# Tuning a nanobody against a HicA family toxin

The surface this nanobody covers lies on a HicA family addiction module toxin. Two helical stretches and their adjoining loops form a patch where hydrophobic isoleucine and leucine side chains sit among polar serines and glutamines.

Target sequence: MSRLSIVDARTLEKMLLSIGFQKTRQKGSHAFYRHPDGRTTTIPHHPGRDLSRPLIREILKEADLQPDQFHQLLQSL

Starting nanobody, numbered sequentially along the chain: QVQLQESGGGTVQPGGSLKLSCSAAPEIFSRLAVVGWFRQAPGQEREFVAGILLIVDSTYYADSVKGRFTISRDNAMNAVYLQMNSVKAEDTAVYYCAAVTKVGVLTSPDEYDYWGQGTQVTVSS

Here is the predicted structure of the unmutated complex.
């Protein structure tokens, strides 16, 4: 799997929550998430639009998720 | 038939240690997303003890066992373990291994599709 699947903000949020992140605040379209171990990331929520691959890649980096883990989690949600 | 196999139960003194094991066939284990341990004392409801989300090795513990119990997995053995340290009389129960292929509420027994037969742990002097 060399290319990340495209997902919307709602799906990526569900994934972050499933691995222990908590939504800490919302400012406009941007939701902020923190994991108890100190990791943080931000997802812009625009209904009806998917996230770009570069943005998904950046969020996965901040969440310390490898592409294979990302795809495995998608299959298990 | 799809089965989780539990082992390691027995009698242990207060303050002692015991290690429980939960295993499955490789083709079943490879599809699991979550493995959890539950326990049930006589006259009580089944309660969550510990869980592991296998994809990212995230672990979760009931407050009553934090710092004393450790959940871990061994992919080579297709197994998940519950290391029970500093055991107390209130840890006496039948311990059940449970598993599911989808991520959900780890603490709810209703979210798990596969269950072991249970193994008795008795903490006594």
């Amino acid at each position: 799997m060399s290319r990340l699947s495209i997902v919307d903000a709602r799906t990526l949020e569900k994934m972050l929550l499933s691995i222990g992140f908590q939504k800490t605040r919302q400012k406009g379209s941007h939701a902020f998430y923190r994991h108890p171990d100190g990791r943080t990331t931000t997802i812009p929520h625009h209904p009806g639009r998917d996230l770009s691959r570069p943005l998904i890649r950046e969020i996965l980096k901040e969440a310390d998720l490898q592409p294979d883990q990302f795809h495995q989690l998608l299959q298990s949600l | 038939q799809v089965q989780l196999q539990e082992s390691g139960g027995g009698t242990v003194q207060p303050g002692g240690s015991l290690k429980l094991s939960c295993s499955a066939a490789p083709e079943i284990f490879s599809r699991l997303a979550v493995v959890g341990w539950f326990r049930q004392a006589p006259g009580q409801e089944r309660e969550f003890v510990a869980g592991i989300l296998l994809i990212v090795d995230s672990t979760y513990y009931a407050d009553s066992v934090k710092g004393r119990f450790t959940i871990s997995r061994d992919n080579a053995m297709n197994a998940v373990y519950l290391q029970m340290n500093s055991v107390k009389a209130e840890d006496t129960a039948v311990y059940y291994c449970a598993a599911v292929t989808k991520v959900g509420v780890l603490t709810s027994p209703d979210e798990y599709d596969y269950w072991g037969q249970g193994t008795q742990v008795t903490v006594s002097s």

In the nanobody's CDR2 loop, L53 and V56 rest against target I19, while I55 meets target Q69, Q72 and L73. In CDR3, K102 contacts target S76 and hydrogen-bonds to the backbone of target Q75, while V103 touches target S18 and pairs backbones with target S76.

All structures and binding outcomes here are computed, not measured. Each variant is built from the best design so far, called the working design, and mutations are always in the nanobody.

## 1. L53W and I55Q

L53 touches target I19, and I55 lies against target Q69, Q72 and L73. Mutating both is predicted to be detrimental to binding, so neither change is kept. No reliable pose emerges; tryptophan's bulk or glutamine's polarity could be responsible.

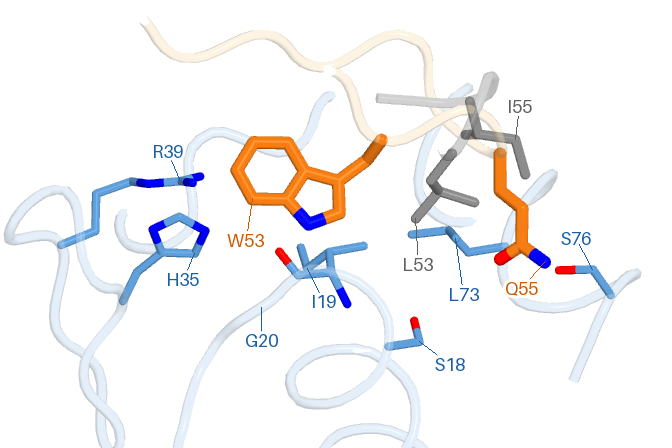
L53W and I55Q near target S18, I19, L73 and S76, with old side chains gray, new ones orange and target residues blue. In every panel, a dashed line is a polar contact in that particular model; the text goes by what most predictions agree on, which may be fewer bonds.

## 2. T101L

T101, in CDR3, only grazes target S76. The variant is predicted to bind about as strongly as the working design, which stays unchanged. Leucine also just grazes that serine, so its extra hydrophobic surface probably finds little to cover.

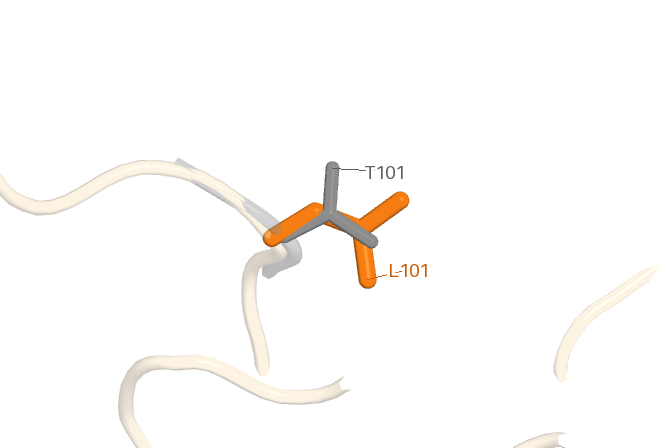
T101L, with no target residue close enough to draw.

## 3. V56A and Y60F

V56 rests on target I19, while Y60 skims target S18, I19 and G20. Modeling suggests that the nanobody loses affinity, and the pair is dropped. Its placement becomes uncertain, leaving open whether the shorter side chain or the missing hydroxyl matters more.

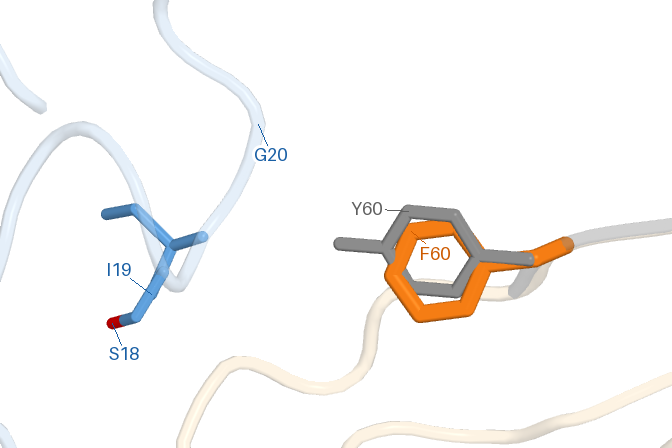
Y60F laid onto the earlier pose, beside target S18, I19 and G20.

## 4. L53F and I55K

L53 again starts on target I19, and I55 on target Q69, Q72 and L73. When phenylalanine and lysine are introduced, predicted binding weakens, and the working design stands. There is no dependable pose, but a charge beside target L73 could be costly.

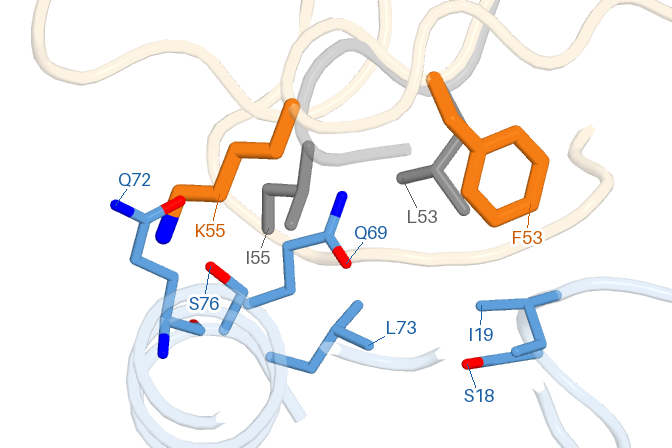
L53F and I55K laid onto the earlier pose, near target I19, Q69, Q72 and L73.

## 5. L53F

This variant changes only the leucine resting on target I19. It is the stronger predicted binder and becomes the working design.

F53 keeps that contact, and CDR3 adjusts: V103 gains packing against target L73 and S76, G104 pairs backbones with target S18, and K102 releases target Q75 and S76. The ring may help the loops seat better. This also implicates I55K in the previous loss.

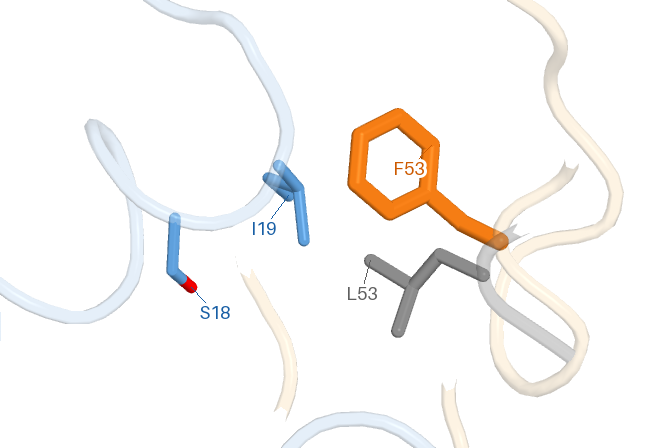
L53F beside target S18 and I19.

## 6. F53H and V103T

F53 contacts target I19, and V103 sits among target S18, L73, S76 and L77. We'd expect this variant to bind more strongly than the working design, so both mutations carry forward.

H53 stays on target I19 and hydrogen-bonds to the backbone of target S18. T103 also bonds to that serine, keeping its packing on target L73 and S76 and its backbone pairing. Both mutations add polar groups with little change in shape, which plausibly suits this partly polar patch, though neither is tested alone.

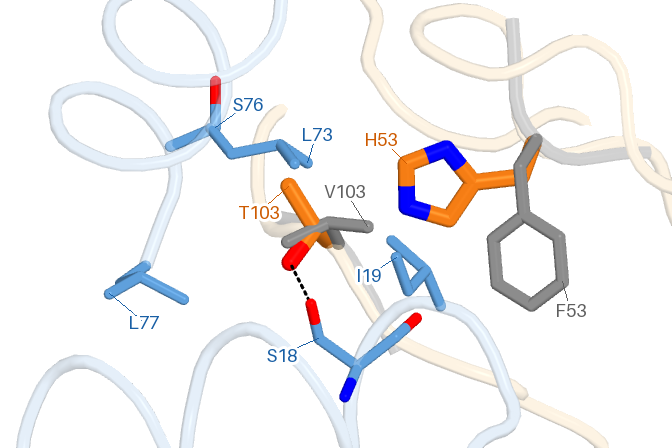
F53H and V103T with target S18, I19, L73, S76 and L77.

## 7. V56I

V56 leans on target I19. Lengthening it to isoleucine is predicted to be roughly neutral, so valine stays. I56 holds the same contact, while T103 gains packing on target S18 and L77, and I55 loses its backbone hydrogen bond to target Q69. These changes may cancel.

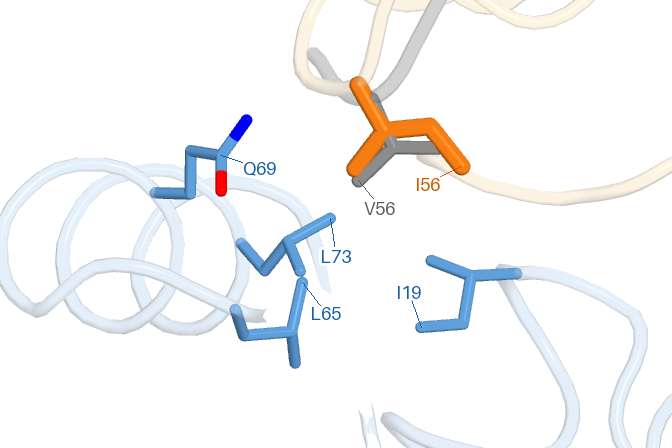
V56I near target I19, L65, Q69 and L73.

## 8. I55F and V105L

I55 lies against target Q69, Q72 and L73, while V105 brushes target L17 through G20. The variant is predicted to bind less strongly and is set aside.

L105 pairs backbones with target S18 and contacts target G20. F55 keeps its backbone hydrogen bond to target Q69 but stops packing against it. A poorly fitting ring may outweigh the added contacts.

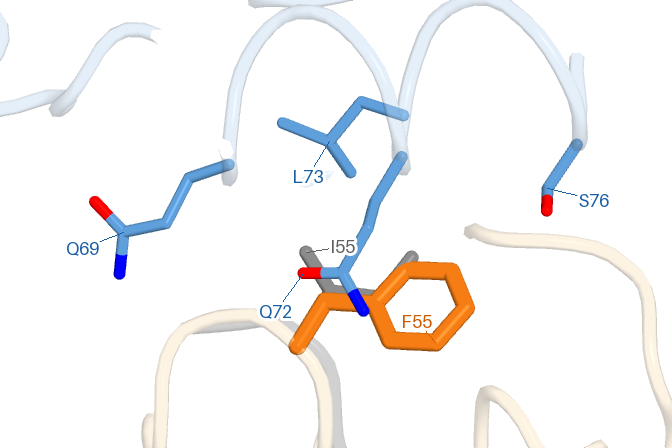
I55F with target Q69, Q72, L73 and S76.

## 9. H53Q, V56Y and T103Q

H53 and T103 hydrogen-bond to target S18, while H53 and V56 cover target I19. Modeling suggests a large loss of affinity, so none of the three is kept.

Q53 leaves target I19, Y56 reaches out to target R39, A63 and L65, and Q103 bonds to the backbone of target S18. The new hydrogen bonds apparently do not compensate, perhaps because burying and ordering long polar side chains has a cost.

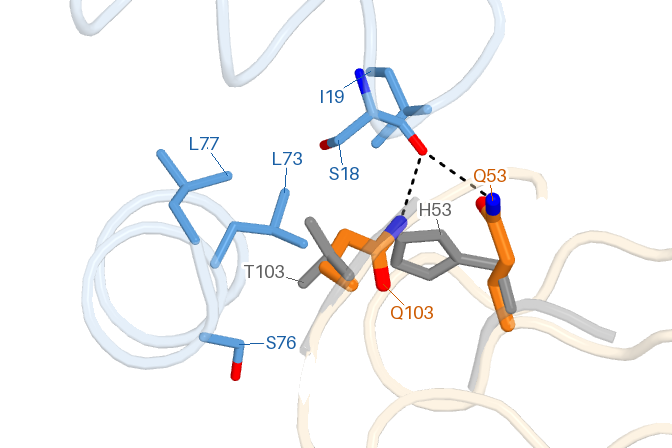
H53Q and T103Q with target S18, I19, L73, S76 and L77.

## 10. V56I, V105Q and L106P

V56 contacts target I19, V105 skims the stretch around it, and L106 has no lasting target contact. With these mutations, predicted binding improves, and all three enter the working design.

I56 stays on target I19, Q105 touches only lightly, and P106 makes no steady contact. T103 gains packing on target S18 and L77. Since V56I alone is about neutral, the CDR3 pair probably contributes, perhaps through proline restraining the loop.

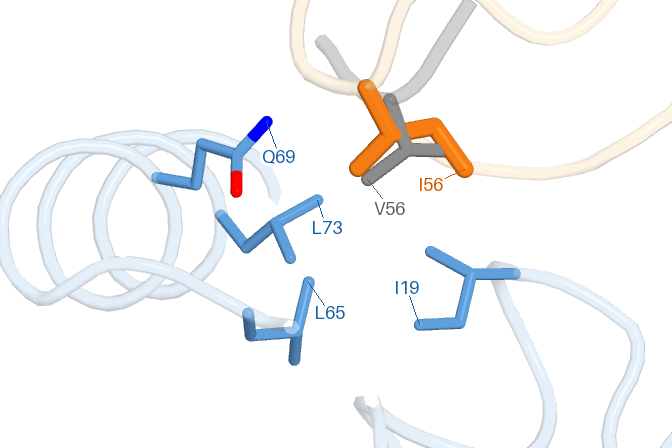
V56I beside target I19, L65, Q69 and L73.

## 11. I56V, T101V and T103K

I56 rests on target I19, T101 grazes target S76, and T103 bridges target S18 and S76. This variant is a far weaker predicted binder and is discarded. No trustworthy pose remains. Lysine is the leading suspect, since it puts a long, charged chain where compact threonine fits.

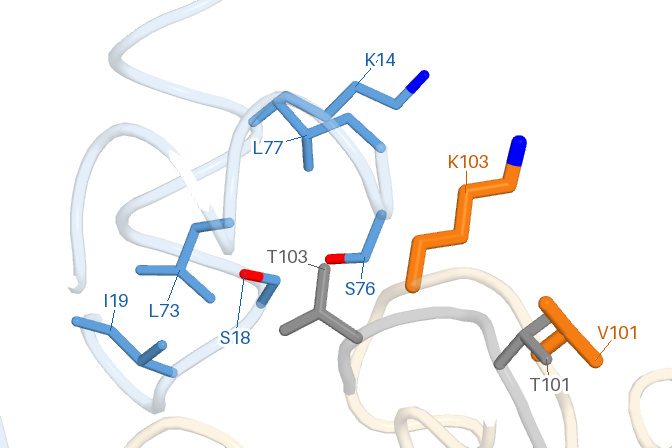
T103K and T101V near target S18, L73, S76 and L77.

## 12. A33P

A33, in CDR1, makes glancing contact with target S76. With proline here, we'd expect far weaker binding, and the working design is unchanged. The nanobody cannot be placed confidently. So slight a contact hardly explains the loss; proline may distort the backbone in this sequence context.

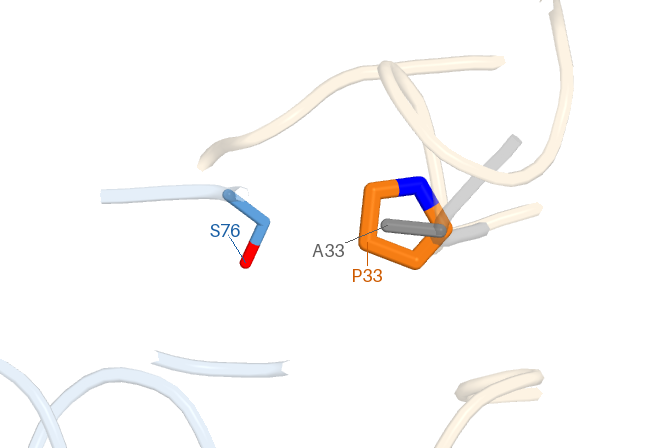
A33P beside target S76.

## 13. A33P and V100R

A33 brushes target S76, and V100, in CDR3, has no steady target contact. Together, the mutations are predicted to benefit binding, and both are adopted.

P33 still only brushes the serine and R100 makes no lasting contact, so the contacts do not explain the gain. V100R evidently turns the proline variant around, possibly by altering how the loops support each other, but it is not tested without A33P.

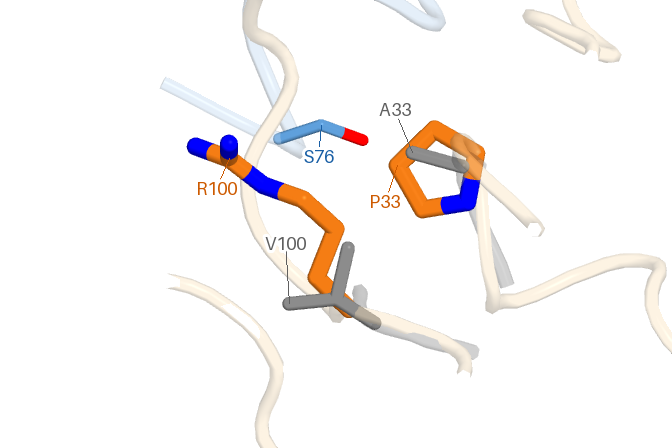
A33P and V100R with target S76.

## 14. H53L and Q105V

H53 now only skims target S18, I19 and L73, while Q105 hydrogen-bonds to the backbone of target S18. With both starting residues restored, the variant is predicted to bind far less strongly and is dropped.

L53 settles on target I19, but V105 loses the hydrogen bond, K102 releases target L77, and T103 loses packing on target S18 and L77. Added contacts from I56 and Y60 apparently cannot offset a looser CDR3.

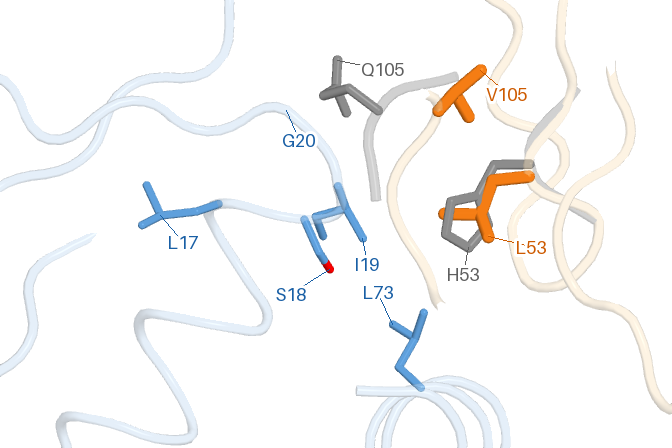
H53L and Q105V near target S18, I19, G20 and L73.

## 15. I55V and I56N

I55 covers target Q69, Q72 and L73, and I56 covers target I19. Modeling suggests that affinity falls sharply, so both isoleucines stay. The pose is unresolved, but polar asparagine is plausibly a poor partner for target I19, and valine offers less surface.

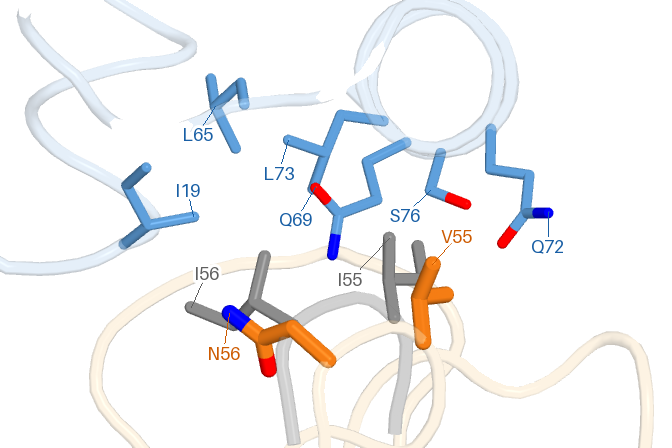
I55V and I56N laid onto the earlier pose, near target I19, Q69, Q72 and L73.

## 16. I55V, T101D and G104R

I55 sits on target Q69, Q72 and L73, while T101 and G104 graze target S76 and S18, respectively. When all three are mutated, predicted binding weakens greatly, and none is retained.

The new residues keep the same partners, yet T103 loses its hydrogen bond and packing with target S18, and K102 leaves target L77. The added charges or the loss of glycine's flexibility may displace CDR3.

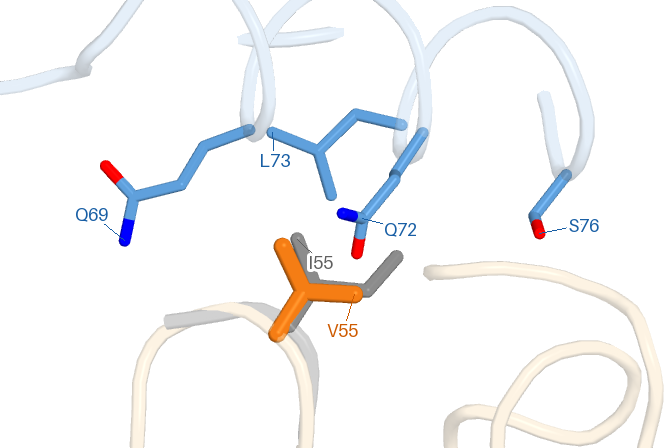
I55V with target Q69, Q72, L73 and S76.

## 17. I55G and K102S

I55 contacts target Q69, Q72 and L73, and K102 lies against target L77. The variant is by far the weaker predicted binder and is not kept. It has no reliable pose, perhaps because both mutations remove carbon atoms that cover target leucines.

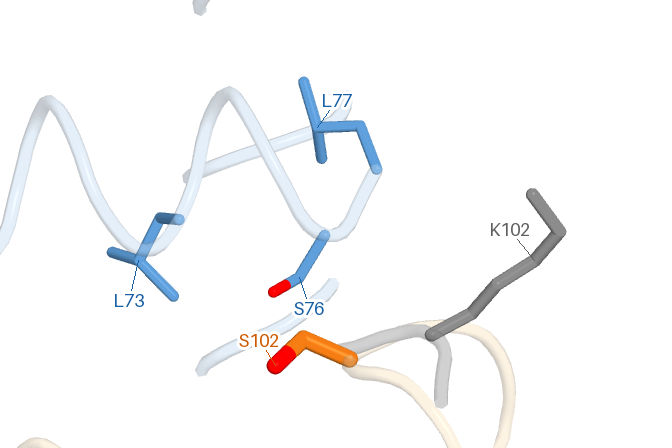
K102S laid onto the earlier pose, near target L73, S76 and L77.

## 18. I55P, Y60I and G104S

Besides its packing, I55 hydrogen-bonds through its backbone to target Q69. Y60 skims target I19, and G104 skims target S18. We'd expect much weaker binding from this variant, so the working design stands. No confident placement results; proline's missing backbone NH could disrupt the bond, though the other mutations may contribute.

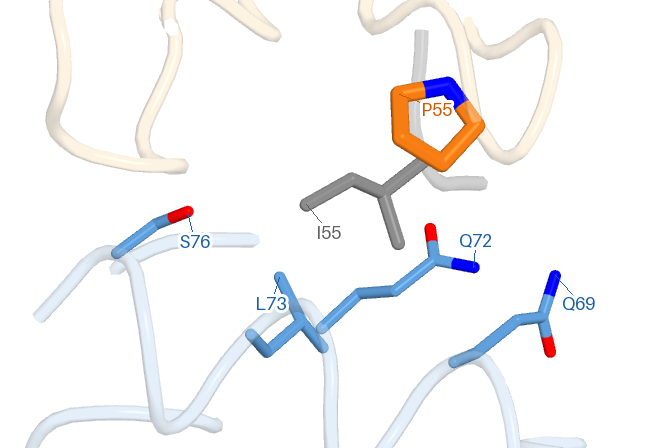
I55P laid onto the earlier pose, near target Q69, Q72, L73 and S76.

## The final design

Variant 13 is the best overall, with far stronger predicted binding than the start. It carries A33P, L53H, V56I, V100R, V103T, V105Q and L106P, and its interface is modeled with confidence.

Final sequence: QVQLQESGGGTVQPGGSLKLSCSAAPEIFSRLPVVGWFRQAPGQEREFVAGIHLIIDSTYYADSVKGRFTISRDNAMNAVYLQMNSVKAEDTAVYYCAARTKTGQPTSPDEYDYWGQGTQVTVSS

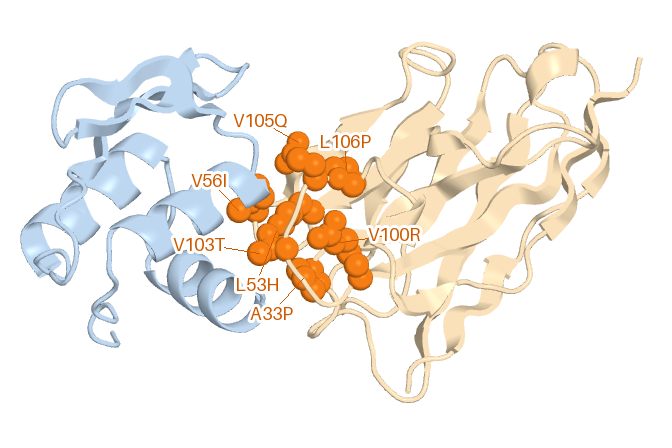
The final complex, with the target pale blue, the nanobody pale orange and side chains that differ from the start as orange spheres.

## What this target wants

The predictions favor hydrophobic packing from CDR2 beside compact hydrogen bonding from CDR3. Isoleucine suits nanobody position 55, against target Q69, Q72 and L73, and isoleucine or valine suits position 56, against target I19. Small, polar T103 bridges target S18 and S76, supported by Q105 bonding to the backbone of target S18 and K102 lying on target L77. At position 53, the favored designs carry a moderate-sized ring, phenylalanine or histidine.

The predictions disfavor every variant that replaces I55, puts alanine, asparagine or tyrosine at 56, lengthens residue 103 or replaces G104, although each includes other mutations. They favor P33 only alongside R100, so those two are best kept together.